Target, DNA adenine methylase from Desulfofundulus thermocisternus: MYKTYHAQAKEESPRPPVKWAGGKSQLIPRFEQLFPKREYTLYVEPFVGGGAVFFHLLPPRAVLIDSNDELINFYLVVRDNLEALLQDLRRHENTAEYYYRIRALEPGQLTPVERASRFLYLNKTGYNGLWRVNSRGQHNVPFGRYKNPKIVDEPNFRLVSGALKRAEIICDDFSRVLDCADRGAFVYL

Starting design, a 65-residue minibinder: MSSNDDFTEEEIEEIFEFVEELLKRKRRDLQIAVVINGKFIAAYTTEEDEDGNEVQPPPILEKEN

Here is the predicted structure of the unmutated complex.
């Protein structure tokens, strides 16, 4: 069970854990006024990205889809293995040399936790919070040179982890909605 | 098609073709909000009338200021 205004009232609501292009959380209350008003039993978001709408609505049951496999792995690890992720994150350093060494790692040779840790580190320390890869999937964002980047907000990540428990999290094309959206679904494209 | 970049015109056309497909294939209570490149475009619903026929009310659009 959910309500349109659920997220606007509390400081302890989860906030999007990553920087992501197009994530305009300030605009969501305005968009929400235009959403269809019928009750729904399933929320489906085929371009979840940074999750701003999901974390704003906090629907009781959701399907979150994105084609970015590093982003999806990150959400799965936060949902299912947060404590290991938090421990791994402690190893990161805020220097150019370390950044480019981490960027150069091959994700296919890393565990899911290591991939998620690398993903978040690059997201928080890379230039403008960009996530950009070349045609071979290799991350190519330069070091951001932030003085004191906040890589992880542990209280928020615990809220995010809890919120993600209600979601199926799928790495797939947006057309997967045809398989997931059933009677009573609200699809946000 | 990537969630971390603005959609191109070709990608936007693909999205609207997909929305039409969703609306036509699903005869159940389905609600769709379409937001493209940070702009609310439309919200759509599917409904049934008293005789069980599928109807689609006019889409909800953002009012211009």
């Amino acid at each position: 069970m959910y309500k349109t205004y659920h997220a606007q009232a509390k400081e302890e609501s989860p906030r999007p854990p990553v920087k992501w292009a197009g994530g305009k959380s300030q605009l969501i209350p305005r968009f929400e006024q235009l959403f269809p008003k019928r009750e729904y039993t399933l929320y489906v978001e085929p371009f979840v990205g940074g999750g701003a709408v999901f974390f704003h609505l906090l629907p009781p049951r959701a399907v979150l889809i994105d084609s970015n496999d590093e982003l999806i792995n990150f959400y799965l690890v936060v949902r299912d293995n947060l404590e290991a992720l938090l421990q791994d994150l402690r190893r990161h350093e805020n220097t150019a040399e370390y950044y480019y060494r981490i960027r150069a790692l091959e994700p296919g040779q890393l565990t899911p936790v290591e991939r998620a840790s690398r993903f978040l580190y690059l997201n928080k320390t890379g230039y403008n919070g960009l996530w950009r890869v070349n045609s071979r999937g290799q991350h190519n964002v330069p070091f951001g040179r932030y003085k004191n980047p906040k890589i992880v907000d542990e209280p928020n990540f615990r809220l995010v982890s809890g919120a993600l428990k209600r979601a199926e999290i799928i790495c797939d094309d947006f057309s997967r909605v045809l398989d997931c959206a059933d009677r009573g679904a609200f699809v946000y494209l | 098609m990537s969630s971390n970049d603005d959609f191109t015109e070709e990608e936007i056309e693909e999205i609207f073709e997909f929305v039409e497909e969703l609306l036509k294939r699903k005869r159940r209570d389905l609600q769709i909000a379409v937001v493209i490149n940070g702009k609310f475009i439309a919200a759509y619903t599917t409904e049934e009338d008293e005789d069980g026929n599928e109807v689609q009310p006019p889409p909800i659009l953002e009012k211009e200021n």

The site centres on target strand A185 to L189, which pairs with the binder's first strand through backbone hydrogen bonds. Target F31, L34, F35 and P36 form a nonpolar patch that meets the binder's strands, while target F174, V177 and L178 meet its helix. The binder's N-terminal loop reaches target W20 and F47. All structures and effects on binding are computed, not measured. Edited positions always belong to the binder, and each variant is compared with the reference, the best design so far.

## Variant 1

The edits are E to G at position 14 and E to I at position 62. Helical E14 rests against target F174, while loop residue E62 forms a salt bridge with target R30 and touches target L34. In the prediction, the pair appears to impair binding, and the starting design remains the reference. I62 still meets target L34 but cannot form the salt bridge, and G14 has no lasting contact. Either loss could matter, as could glycine's tendency to loosen helices.

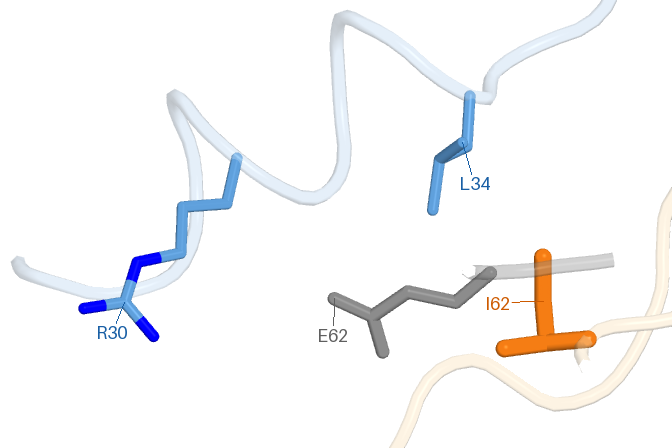
E to I at position 62 beside target R30 and L34, with the old side chain gray, the new one orange and target residues blue. Only one of the repeated predictions is pictured each time, with dashes for its possible hydrogen bonds; the text counts only contacts that most of the models share.

## Variant 2

The edits are R to L at position 27 and D to G at position 29. Loop residue R27 has no lasting contact, and D29, in the first strand, shares a backbone hydrogen bond with target G184. Should both be adopted, the target is predicted to be held more tightly, and this variant becomes the reference. Binder L27 lies against target A181 and D182, G29 gives up the hydrogen bond, and binder E21 and R25 now engage target L178. Glycine's flexibility may let the preceding loop settle closer, though the two edits cannot be separated.

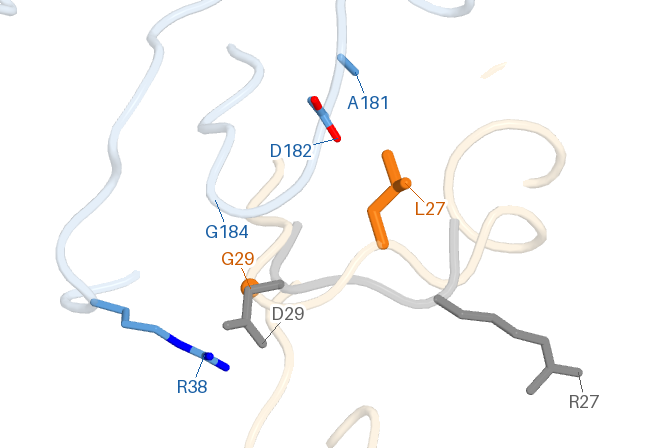
R to L at position 27 and D to G at position 29, with target R38, A181, D182 and G184.

## Variant 3

The edit is A to K at position 43, in the second strand, where alanine touches target P36. The likely effect is that modelled binding gets stronger, and K43 is carried forward. The lysine lies along target L34 and hydrogen bonds to its backbone. Its length and terminal amine probably supply an anchor that alanine cannot, outweighing contacts lost at binder L22 and Q31.

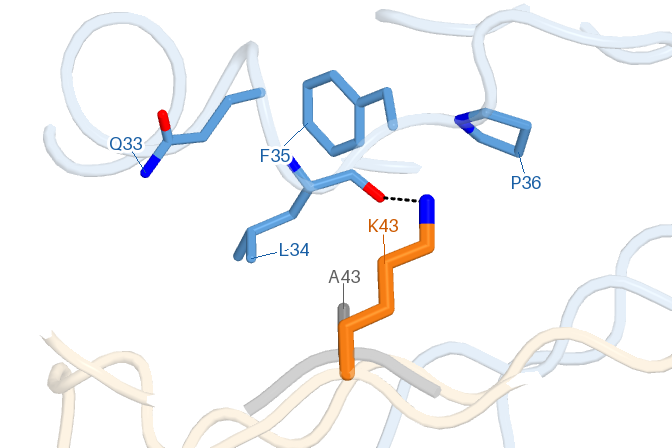
A to K at position 43, with target Q33, L34, F35 and P36.

## Variant 4

The edits are F to V at position 18 and A to M at position 33. Helical F18 contacts target F174, S175, V177, L178 and L189, and A33, in the first strand, touches target F186 and Y188. The combination likely favors complex formation in the model, and both edits enter the reference. M33 preserves the strand pairing and extends to target F31, L34 and F35, while V18 lets go of target V177 and L189. Methionine plausibly fills the nonpolar patch, but valine may also help, since binder I15 now reaches target F174 and binder L22 regains target V177.

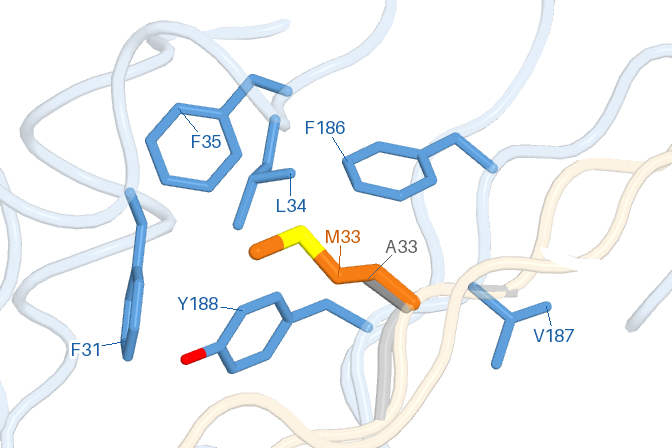
A to M at position 33, with target F31, L34, F35 and F186 to Y188.

## Variant 5

The edit is T to K at position 45, a second-strand site that only grazes target R38. With K45 installed, the design is expected to prove an equivalent binder, so the reference stands. Lysine also just brushes that arginine, perhaps too loosely for their like charges to matter.

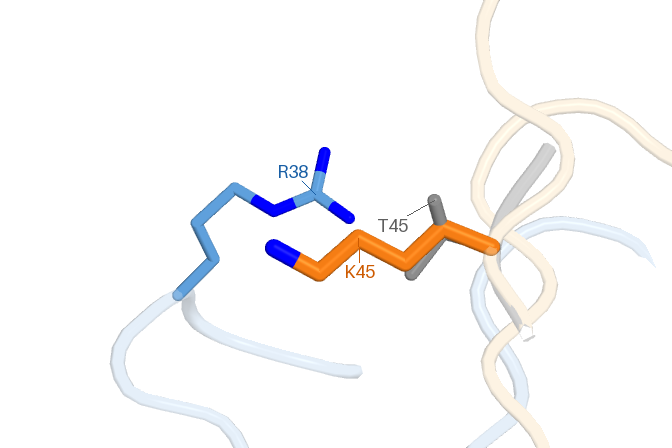
T to K at position 45, with target R38.

## Variant 6

The edits are I to V at position 15 and G to Y at position 38. Helical I15 contacts target F47 and F174, and loop residue G38 skims target L27 and F31. Carrying both, the modelled complex appears less stable than the reference, and neither is kept. V15 retains its partners, while Y38 meets target A21 and L27 and hydrogen bonds to the backbone of the former. These contacts do not explain the decline, although valine is generally less suited to a helix.

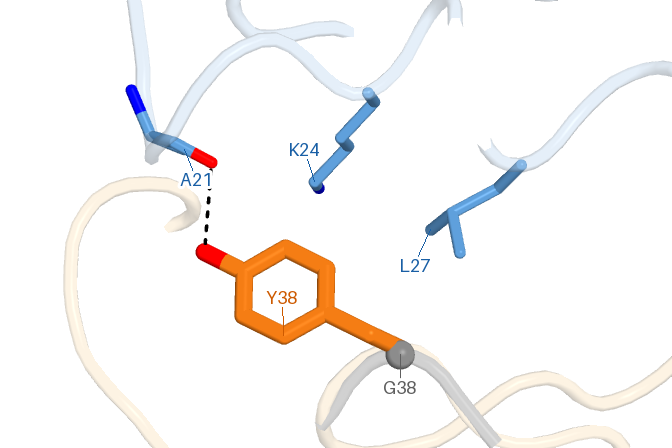
G to Y at position 38, with target A21, K24 and L27.

## Variant 7

The edits are L to K at position 22 and L to D at position 30. Helical L22 sits against target V177 and L178, and first-strand L30 against target A185. The pair appears to impair predicted binding severely and is discarded. K22 loses target V177, and binder E21 and R25 lose contacts with target L178, although D30 hydrogen bonds to the backbones of target G184 and A185. Placing charges against nonpolar surface probably costs more than those bonds return.

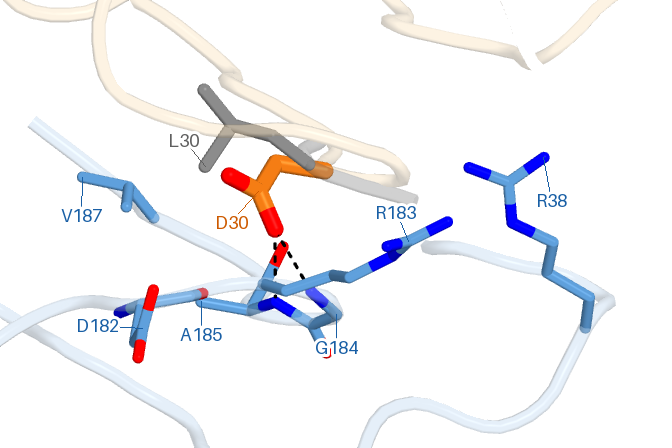
L to D at position 30, with target R38, D182 to A185, and V187.

## Variant 8

The edits are N to S at position 4 and V to F at position 18. Loop residue N4 touches target W20 and hydrogen bonds to the backbone of target W131, while V18 contacts target F174, S175 and L178. Should these be adopted, the target is expected to be held more weakly, so the reference is unchanged. The shorter S4 keeps only target W20. F18 regains target V177 and L189, but binder L22 parts from target V177. The missing hydrogen bond or crowding along the helix may be responsible.

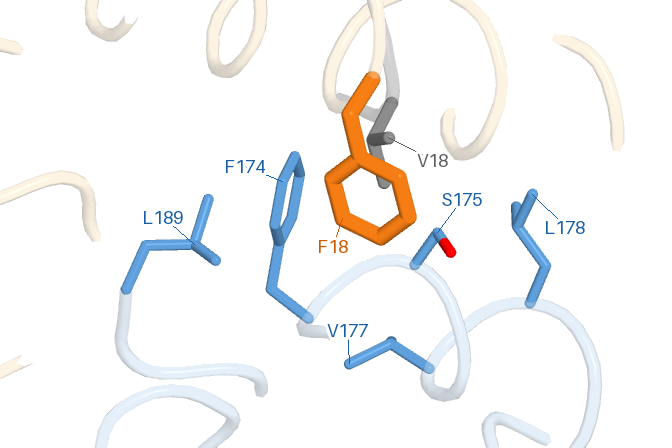
V to F at position 18, with target F174, S175, V177, L178 and L189.

## Variant 9

The edits, both in loops, are G to S at position 38 and N to L at position 65. G38 lightly touches target L27 and F31, as terminal N65 does target L34. The likely effect is that computed binding gets neither stronger nor weaker, and neither edit is retained. S38 stays marginal, while L65 settles against target L34. A contact made by a potentially mobile chain end may be worth little.

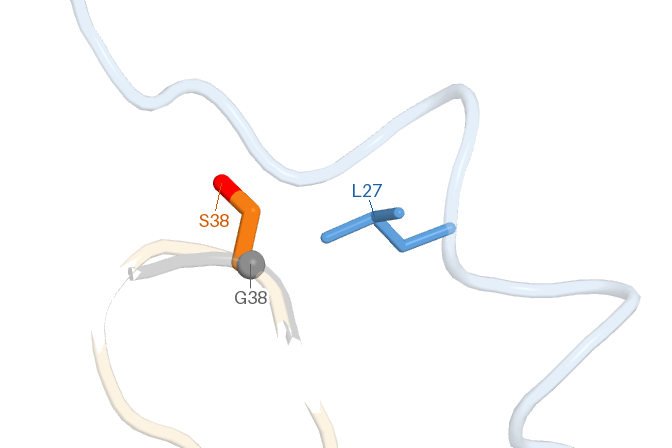
G to S at position 38, with target L27.

## Variant 10

The edit is E to D at position 11, a helical site with no persistent target contact. By prediction, it likely leaves complex formation unaffected, and the reference keeps E11. D11 also finds no partner, so shortening the side chain while preserving its charge presumably changes little.

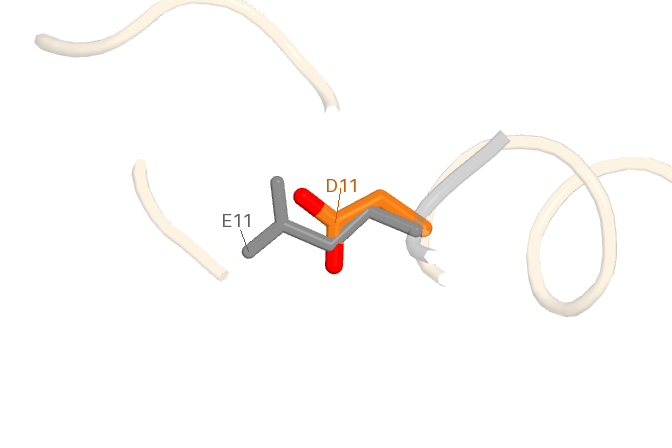
E to D at position 11, with no target residue near enough to draw.

## Variant 11

The edits are L to V at position 27 and M to G at position 33. Binder L27 currently touches target D182 and R183, and M33 contacts target F31, L34, F35, F186 and Y188. With both installed, the design is predicted to prove a far inferior binder, and it is set aside. V27 keeps only target D182. G33 maintains its backbone hydrogen bonds but loses all side-chain packing, suggesting that strand pairing cannot make up for a vacant nonpolar patch. Glycine may also destabilize the strand.

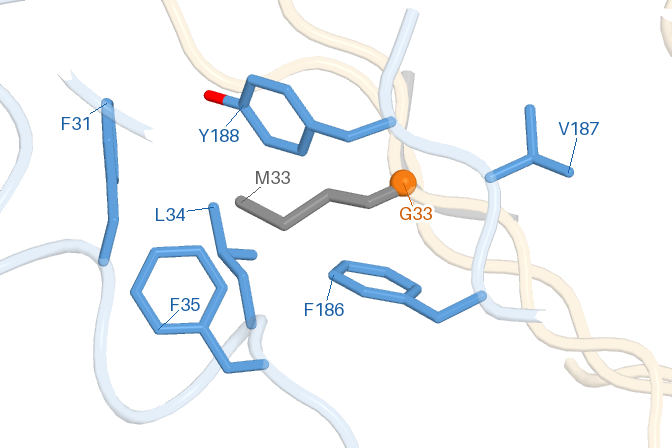
M to G at position 33, with target F31, L34, F35 and F186 to Y188.

## Variant 12

The edits are F to L at position 7 and F to W at position 40. Loop residue F7 rests on target F47, and second-strand F40 on target F31 and L34. Carrying these edits, the computed complex appears less stable than the reference, which stays in place. W40 has the same partners as before, but L7 disengages, and binder S3 loses its hydrogen bonds to target W20 and D66. The ring of F7 may therefore help seat the N-terminal loop, though a cost from tryptophan's bulk is not excluded.

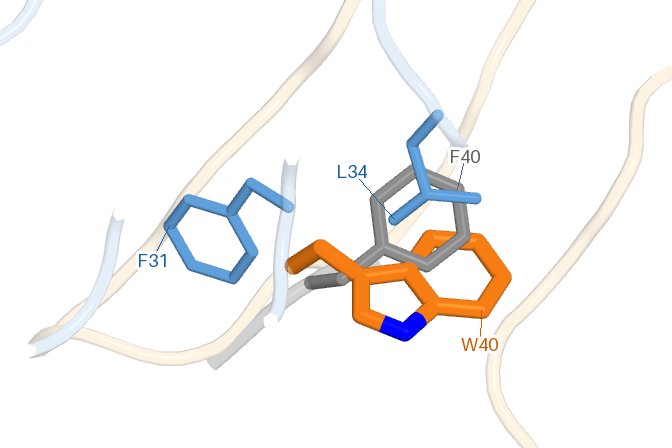
F to W at position 40, with target F31 and L34.

## Variant 13

The edits are L to W at position 27 and M to F at position 33. Binder L27 borders target D182 and R183, and M33 occupies the patch around target F35. The pair appears to impair modelled binding and is not carried forward. W27 adds target A181 and F33 keeps all of methionine's partners, so these contacts offer no clear cause. Rigid rings may fit less comfortably than the more adaptable chains they replace.

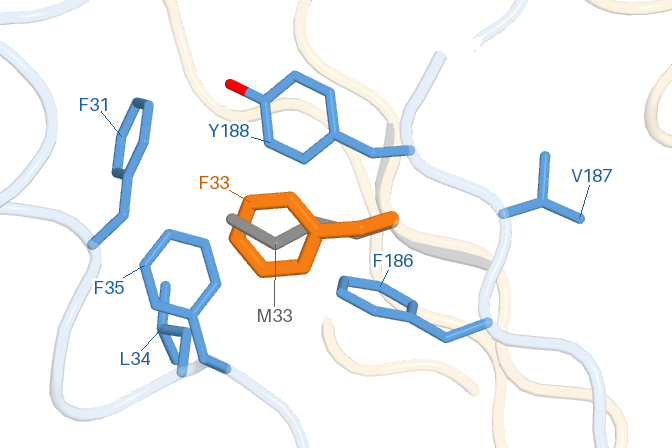
M to F at position 33, with target F31, L34, F35 and F186 to Y188.

## Variant 14

The edit is L to V at position 22, where leucine meets target V177 and L178. Should it be adopted, the target is predicted to be held about equally tightly, and L22 stays. V22 only skims target V177, L178 and A181, which suggests that close packing here is dispensable when the side chain remains compact and nonpolar.

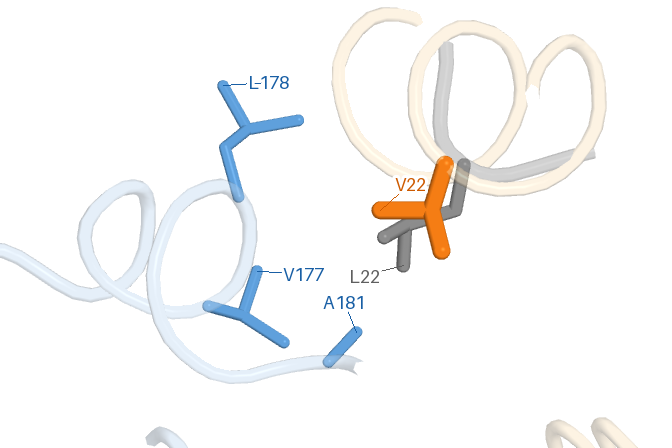
L to V at position 22, with target V177, L178 and A181.

## Variant 15

The edit is R to E at position 25, where the helical arginine touches target L178 and hydrogen bonds to its backbone. The likely effect is that predicted binding stays about the same, and R25 is retained. E25 makes no lasting contact. The arginine's bond may add little because water can satisfy the same groups.

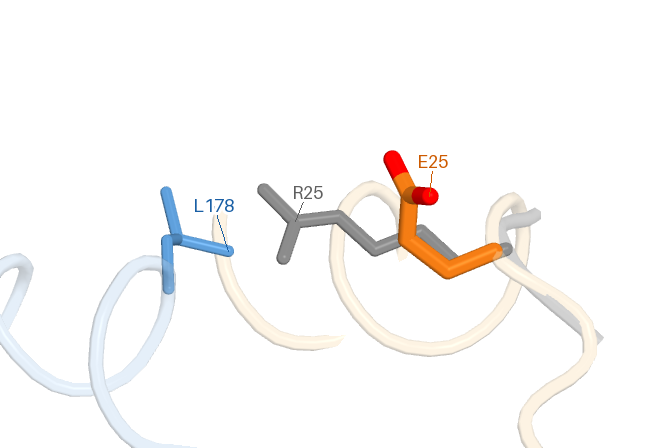
R to E at position 25, with target L178.

## Variant 16

The edits are L to Y at position 22 and Q to I at position 31. L22 contacts target V177 and L178. First-strand Q31 touches target P36, R38 and F186, and its backbone pairs with target A185 and V187. In the model, the combination likely disfavors complex formation by a wide margin, and it is dropped. I31 preserves those contacts and Y22 adds target A181 and V187, leaving the decline unexplained by lost contacts. Tyrosine may be too bulky, or branched isoleucine may suit the surface near target R38 less well than polar glutamine.

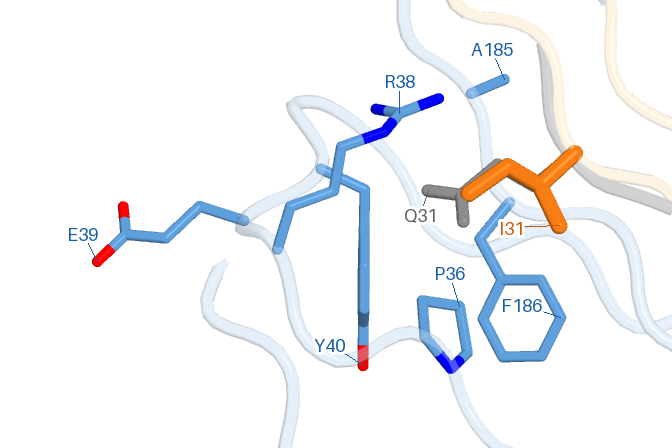
Q to I at position 31, with target P36, R38, E39, Y40, A185 and F186.

## Final design

The best design overall is variant 4: MSSNDDFTEEEIEEIFEVVEELLKRKLRGLQIMVVINGKFIAKYTTEEDEDGNEVQPPPILEKEN

It carries V18, L27, G29, M33 and K43, and is predicted to bind far better than the starting design, with a confidently modelled interface.

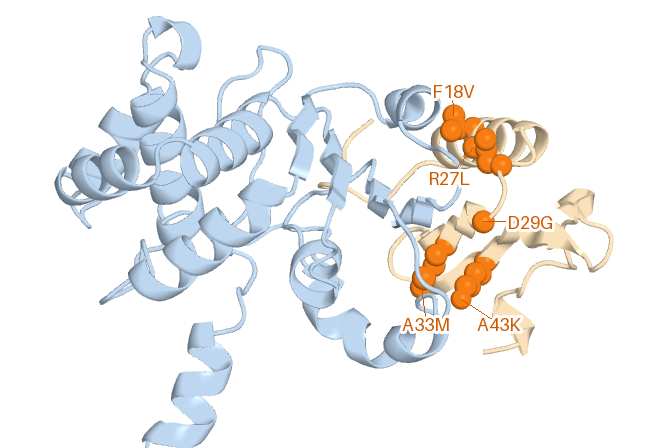
The final complex, with the target pale blue, the binder pale orange and side chains that differ from the start as orange spheres.

The predictions favor a binder whose positions 31, 33 and 35 pair with target strand A185 to L189, while nonpolar side chains at 33, 35 and 40 cover the patch around target F31 and L34. Flexible methionine at 33 accompanies better outcomes than alanine, glycine or phenylalanine, although it is never varied alone. Lysine at 43, reaching the backbone of target L34, is the only gain traced to a single edit.

Around this core, the favored design has compact nonpolar residues at binder positions 18 and 22 facing target F174 to L178, leucine at 27, glycine at 29 and glutamine at 31. Binder N4 and aromatic F7 hold the N-terminal loop against target W20, W131 and F47. Binder positions 11, 25 and 45 tolerate the substitutions tried. On the evidence of paired edits, the predictions argue against charges at 22 and 30, large rings at 22, 27 and 33, and glycine at 14 or 33.